A binder for this site on the UPF0102 protein Pmgp_01191, from Bacillota, faces a mixed chemical problem. Exposed aromatic and aliphatic side chains lie among charged ones, on a helix and its neighbouring loops and strands, so covering the nonpolar surface risks burying polar groups without partners. The binder is a nanobody, numbered sequentially along its chain. All structures and binding effects described here are predicted by computation, and none is measured.

Target sequence: MTIRRKQLGSKGEEAACQYLKKNGYRILCRNYSCSLGEIDIVAQEGEYLVFVEVRSKSSEGFGLAEESITKRKQSRLRQLAWYYLKAERKTGSDCRFDVIAVEFDLDDRVKRLEHIENAF

Starting nanobody: QVQLQESGGGLVQAGGSLRLSCAASGSIRNVVAMGWYRQAPGKQRELVAAIFSDGYTVYANSVKGRFTISRDNAANTVYLQMNSLKPEDTAVYYCNVDLRARPNRTVDYWGQGTQVTVSS

The two are predicted to dock like this:
Amino acid sequence: MTIRRKQLGSKGEEAACQYLKKNGYRILCRNYSCSLGEIDIVAQEGEYLVFVEVRSKSSEGFGLAEESITKRKQSRLRQLAWYYLKAERKTGSDCRFDVIAVEFDLDDRVKRLEHIENAF
Amino acid sequence: QVQLQESGGGLVQAGGSLRLSCAASGSIRNVVAMGWYRQAPGKQRELVAAIFSDGYTVYANSVKGRFTISRDNAANTVYLQMNSLKPEDTAVYYCNVDLRARPNRTVDYWGQGTQVTVSS
Repeated sequence: MTIRRKQLGSKGEEAACQYLKKNGYRILCRNYSCSLGEIDIVAQEGEYLVFVEVRSKSSEGFGLAEESITKRKQSRLRQLAWYYLKAERKTGSDCRFDVIAVEFDLDDRVKRLEHIENAF
Repeated sequence: QVQLQESGGGLVQAGGSLRLSCAASGSIRNVVAMGWYRQAPGKQRELVAAIFSDGYTVYANSVKGRFTISRDNAANTVYLQMNSLKPEDTAVYYCNVDLRARPNRTVDYWGQGTQVTVSS
């Protein structure tokens, strides 16, 4: 991963987090990691535990902000969510999987942000 | 609706081996994960190993390389082969099965536990 892509991903996650807070979500965890991989953001909206995948793209064409999530990636995210639920003793919760797509302009400012609820 | 029968626990010398078995009966459909947890006196219950419906496995760092989880789908049975046992592996070992109840929700079932004691 290039330094540019790592910076873009980190800025995208921060932008997504601020968006979620402004829209009434409570952030429970960022960058949750285990042997299965990583969940970008875990948030609460009402009774839902929301697992958020953040996708970032620059105006220079970097990133995958608008590409769909593959079936394999979806399965892995569900396994990661399972791991989180067991570790936090929240089995039985209603869960939702969202995507936040963030596009940056050439000055690294957010050009567009799209929140796709129940992406899968 | 689901009953879990654990077996294979006992007393063993450090460096020894045990094989735990857990037979699941009843309404076994839509398995998400099967696994083993353990709880030592005064400690929280912790994940030891789990196997997902797609065959992917997860292990606690403390048991990697020593324990192997496996599943017999025809018998609805999950096994934990425990080699190179250490006194710190002493705990009650619980079988756990997670089923998908709805697309966004799981339900879990627990066995009564089997004692494993590793003497030095």

In the starting model, the binder's A33, A50 and F52 pack against target W82, while its Y37, N96, D98 and D108 meet target K86. The CDR3 loop runs alongside target residues T91 to C95.

## Candidate 1

Three CDR3 mutations are combined: N to G at position 96, N to H at 104 and T to I at 106. N96 hydrogen-bonds to target K86, N104 pairs backbones with target C95, and T106 grazes target T91 and G92. Predicted binding is much weaker. No reliable pose emerges, and the mutations cannot be judged separately.

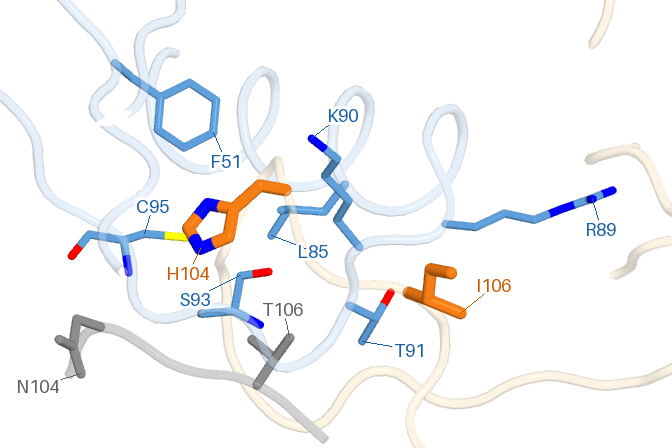
N104H and T106I, overlaid on the earlier pose near target T91, S93 and C95, with old side chains gray, new ones orange and target residues blue. In every panel, a dashed line is a polar contact in that particular model; the text counts only contacts that most of the models share.

## Candidate 2

CDR3 receives R to P at position 102 and T to L at 106. R102 has no steady contact, and T106 only brushes the target. The modelled interface improves, and both mutations are kept. L106 packs on target W82, L85 and T91 and forms a backbone hydrogen bond with G92, while P102 makes no lasting contact. Leucine plausibly covers a nonpolar patch that threonine cannot reach, although proline may also help by stiffening the loop.

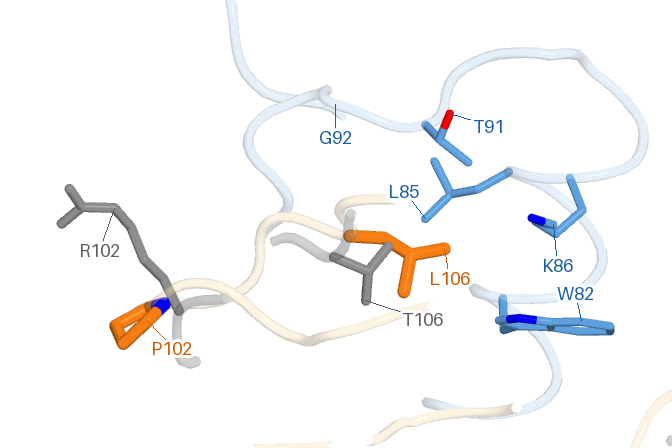
T106L and R102P, with target W82, L85, K86, T91 and G92.

## Candidate 3

The mutations are A to W at position 33 in CDR1 and D to F at 108 in CDR3. A33 rests against target W82, and D108 now hydrogen-bonds to target T91. The candidate scores far below the best design so far. With no dependable pose, crowding of W82 and loss of a polar partner for T91 remain conjectures.

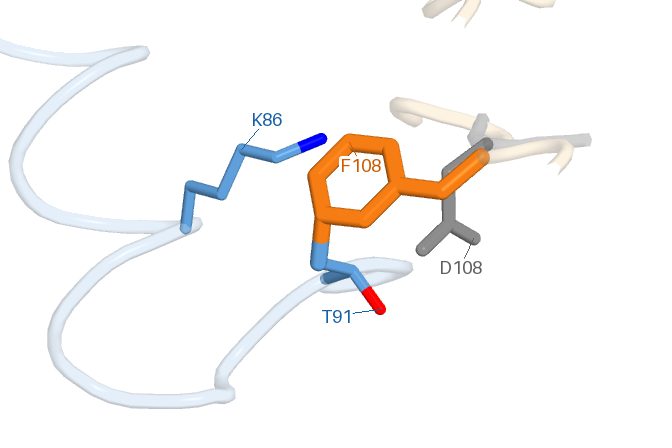
D108F, with target K86 and T91.

## Candidate 4

R to Y at position 100 replaces a CDR3 arginine that lies near the like charge of target R78. The mutation is predicted to be neutral and is not retained. Tyrosine packs on R78 and hydrogen-bonds to the target backbone at R78 and W82, but binder L47 loses contact with W82, perhaps offsetting the gain.

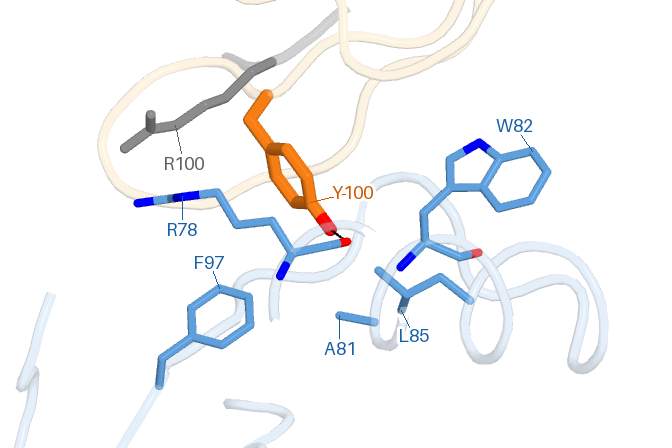
R100Y, with target R78, A81, W82, L85 and F97.

## Candidate 5

P to R at position 103 alters a CDR3 residue without steady target contact. Predicted binding is stronger, and the mutation is carried forward. R103 forms a salt bridge with target D94, which binder R105 gives up, and a backbone hydrogen bond with target C95. Because proline lacks an amide hydrogen, replacing it may let the main chain pair better with this strand.

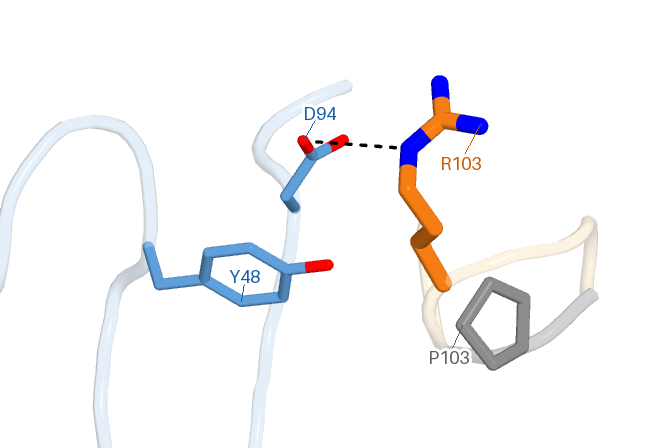
P103R, with target Y48 and D94.

## Candidate 6

In CDR2, D to N at position 54 changes a residue that hydrogen-bonds to target Q79. The candidate scores level with the best design so far, which stands. N54 only skims target S75 and Q79, suggesting that the original bond is worth little, as is common where water competes.

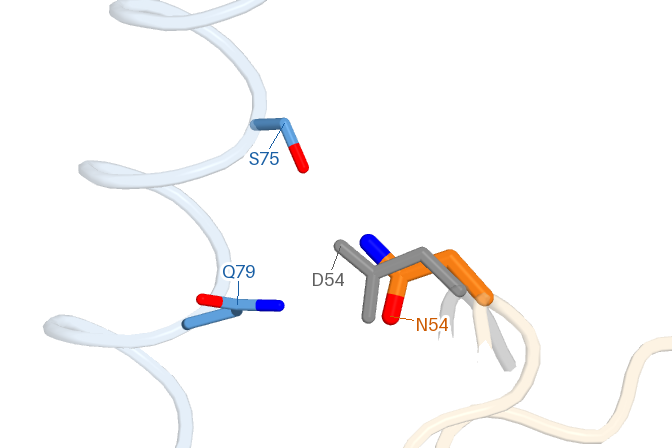
D54N, with target S75 and Q79.

## Candidate 7

I to L at position 28 affects a CDR1 residue with no stable contact. Predicted binding is essentially unchanged, and I28 stays. Leucine likewise remains clear of the target.

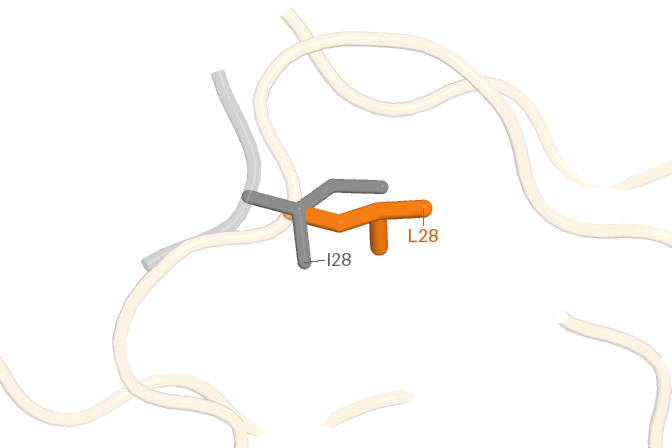
I28L, with no target residue near enough to draw.

## Candidate 8

CDR3 takes D to P at position 98, N at 103 in place of R, and N to D at 104. D98 hydrogen-bonds to target W82 and forms a salt bridge with K86; R103 engages target D94 and C95; N104 bonds to target R78 and C95. The combination is predicted to be strongly deleterious. No pose is trustworthy, possibly because polar anchors at both the helix and the strand are disturbed together.

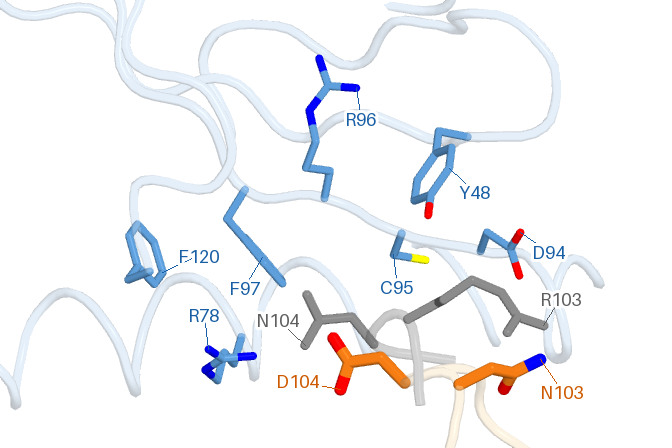
N104D and R103N, overlaid on the earlier pose near target R78, D94, C95 and F97.

## Candidate 9

F to Y at position 52 in CDR2 accompanies N to R at 104. F52 packs among target L36, Q79 and W82, while N104 bonds to target R78 and C95. This candidate is far inferior by the score. Its placement is uncertain, so either a hydroxyl in a snug nonpolar site or a new positive charge near R78 could be responsible.

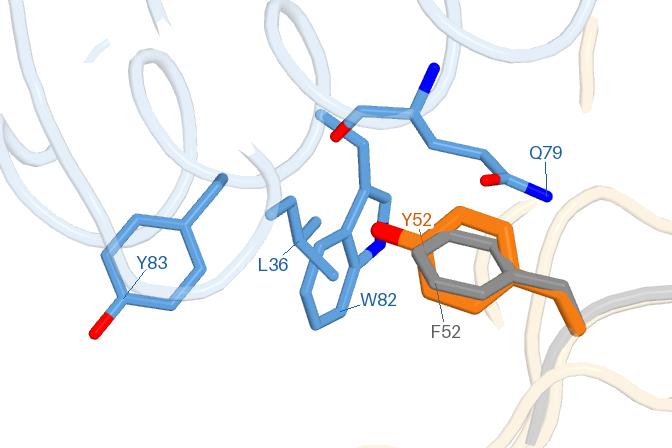
F52Y, overlaid on the earlier pose near target L36, Q79, W82 and Y83.

## Candidate 10

Here D to S at position 54 joins R to K at 105. D54 bonds to target Q79, and R105 lies along target G92, S93 and D94. The pair is predicted to be neutral and is set aside. S54 scarcely reaches Q79, K105 keeps only G92 and S93, and binder N104 loses its bond to C95. These contacts appear individually dispensable.

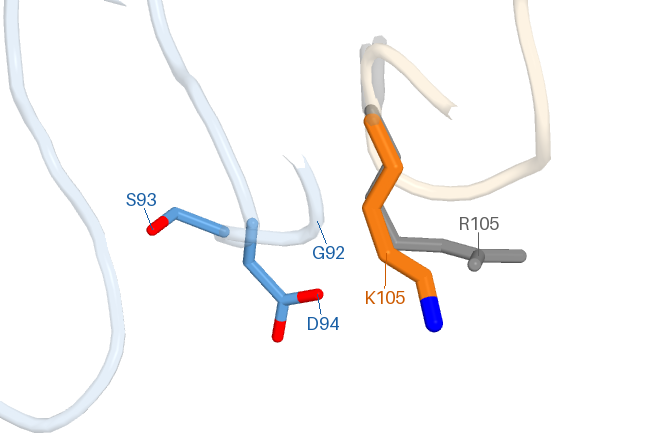
R105K, with target G92, S93 and D94.

## Candidate 11

F to S at position 52 exchanges the ring that contacts target L36, Q79 and W82. The modelled interface deteriorates, so F52 stays. Serine just grazes Q79, and binder L47 also leaves W82. New contacts from binder V32 to W82 and from D54 to target S75 apparently cannot replace the nonpolar packing of phenylalanine.

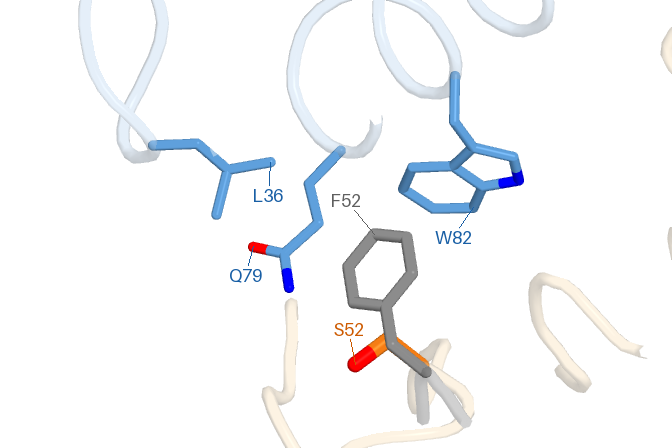
F52S, with target L36, Q79 and W82.

## Candidate 12

R to F at position 29 changes a CDR1 residue that does not steadily touch the target. The score is about the same, and R29 remains. Phenylalanine finds no partner either, which probably explains the indifference.

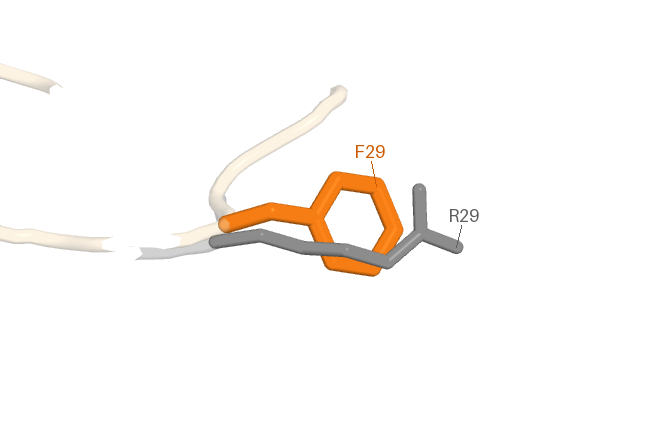
R29F, with no target residue within drawing range.

## Candidate 13

The mutations are Y to V at position 56 in CDR2, and R to Q at 100 and D to E at 108 in CDR3. Y56 packs on target L36, R100 sits near target R78, and D108 bonds to target T91. The candidate scores above the best design so far, and all three are kept.

V56 packs on target Q79, and Q100 removes a like charge while hardly contacting R78. E108 keeps T91 and adds a salt bridge with target K86. Elsewhere, binder V58 gains target Y83, N104 regains F97 and R105 recovers its salt bridge with D94, although L106 loses K86 and its bond to G92. The longer reach of glutamate may help, but no single mutation can be credited.

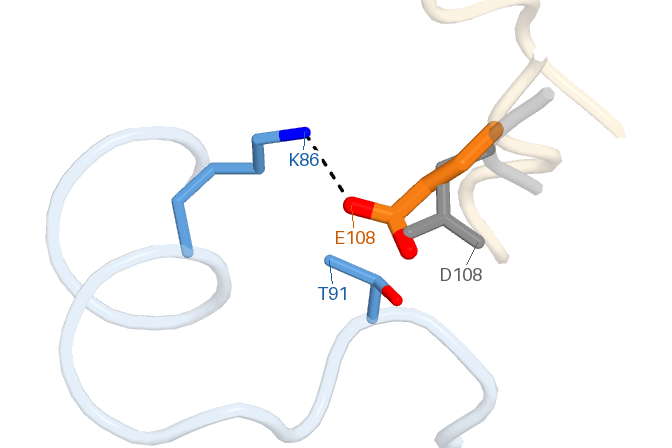
D108E, with target K86 and T91.

## Candidate 14

F to R at position 52 is combined with D to G at 54 and R to Y at 103. F52 packs on target L36, Q79 and W82, D54 bonds to target S75 and Q79, and R103 engages target D94 and C95. Predicted binding is far weaker. R52 loses L36, G54 makes no steady contact, and Y103 keeps the backbone bond without the salt bridge. A charge in the nonpolar site at 52 is a plausible cause, though not an isolated one.

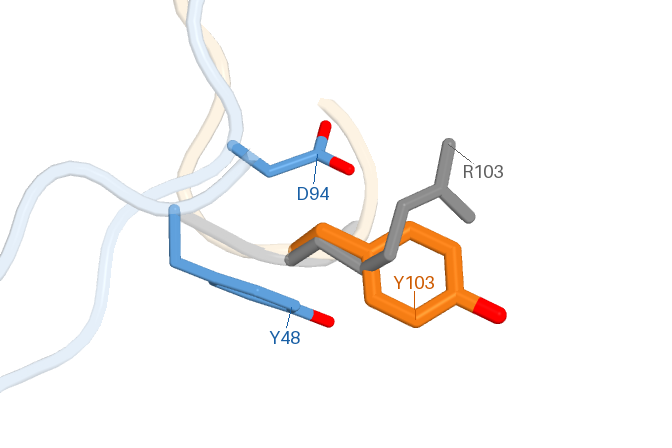
R103Y, with target Y48 and D94.

## Candidate 15

E to Q at position 108 replaces the acid that meets target K86 and T91. The modelled interface holds steady, and E108 is retained. Glutamine hydrogen-bonds to both residues, suggesting that reach and polarity matter more here than charge.

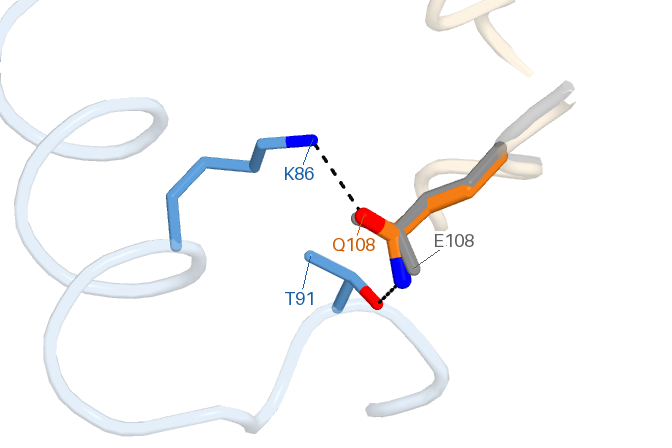
E108Q, with target K86 and T91.

## Candidate 16

R to Y at position 103 is now made alone, at the residue that pairs with target D94 and C95. It is predicted to be neutral, and R103 stays. Tyrosine still packs on D94 and keeps the backbone bond to C95, so the salt bridge seems optional. The loss in candidate 14 therefore probably arises in CDR2.

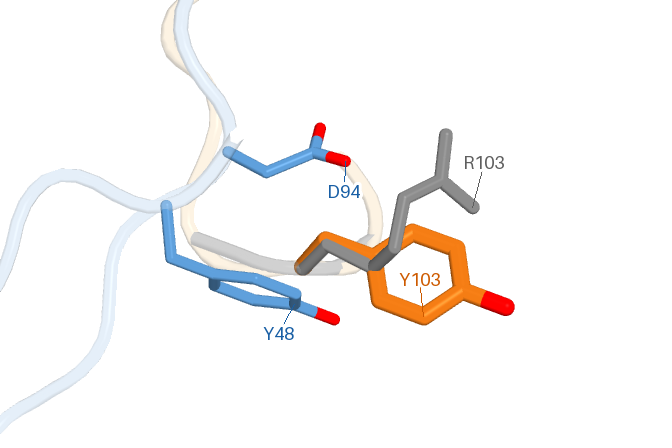
R103Y, with target Y48 and D94.

## Candidate 17

CDR3 receives N to E at position 96, R to I at 103 and L to R at 106. N96 bonds to target K86, R103 to target D94 and C95, and L106 packs on target W82, L85 and T91. The result is greatly inferior by the score. E96 gains a salt bridge with K86, but I103 leaves the target, R106 only brushes W82, and binder Y37 and D98 lose their packing on K86. The lost packing and strand pairing probably outweigh the new ion pair.

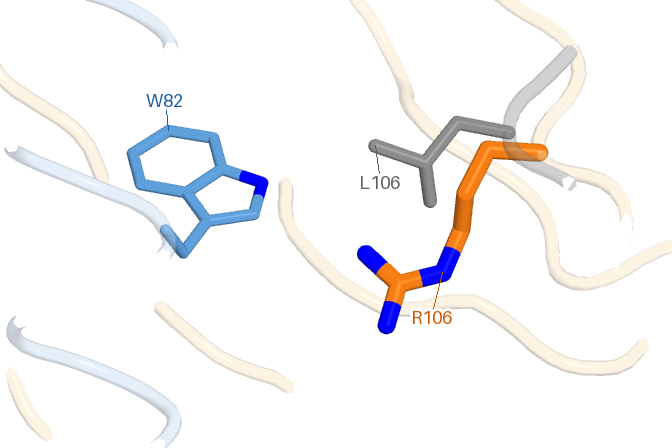
L106R near target W82, with the old binder overlaid on the new pose.

## Design and binding preferences

The best design overall is candidate 13, which carries Y56V, R100Q, R102P, P103R, T106L and D108E. It scores far above the starting nanobody, with a confidently predicted interface.

Final sequence: QVQLQESGGGLVQAGGSLRLSCAASGSIRNVVAMGWYRQAPGKQRELVAAIFSDGVTVYANSVKGRFTISRDNAANTVYLQMNSLKPEDTAVYYCNVDLQAPRNRLVEYWGQGTQVTVSS

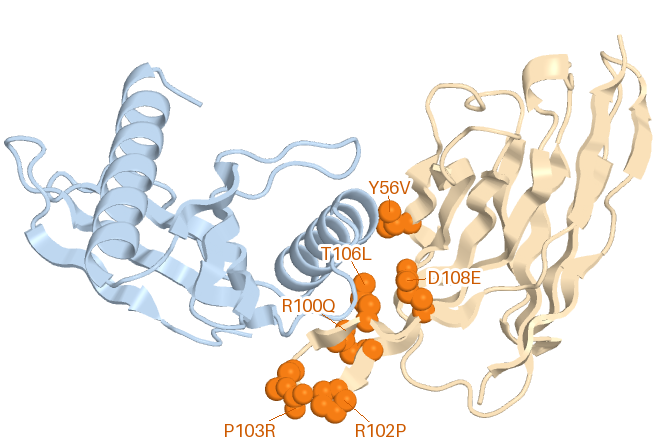
The final complex, with the target pale blue, the binder pale orange and side chains that differ from the start as orange spheres.

The predictions favor nonpolar packing around target W82, with phenylalanine at binder position 52 also reaching L36 and leucine at 106 also covering L85. At binder 103 they favor a residue that pairs its backbone with target C95, as arginine and tyrosine both do. Target K86 is met by the binder's N96, D98 and a long polar side chain at 108, charged or not. Binder positions 28, 29 and 54 tolerate the single mutations tried.

The predictions disfavor serine at binder 52 and, on the less certain evidence of combined mutations, a charge at 52 or 106, bulk at 33, and replacement of N96, D98 or N104. Additional salt bridges are not expected to compensate for lost packing and backbone pairing.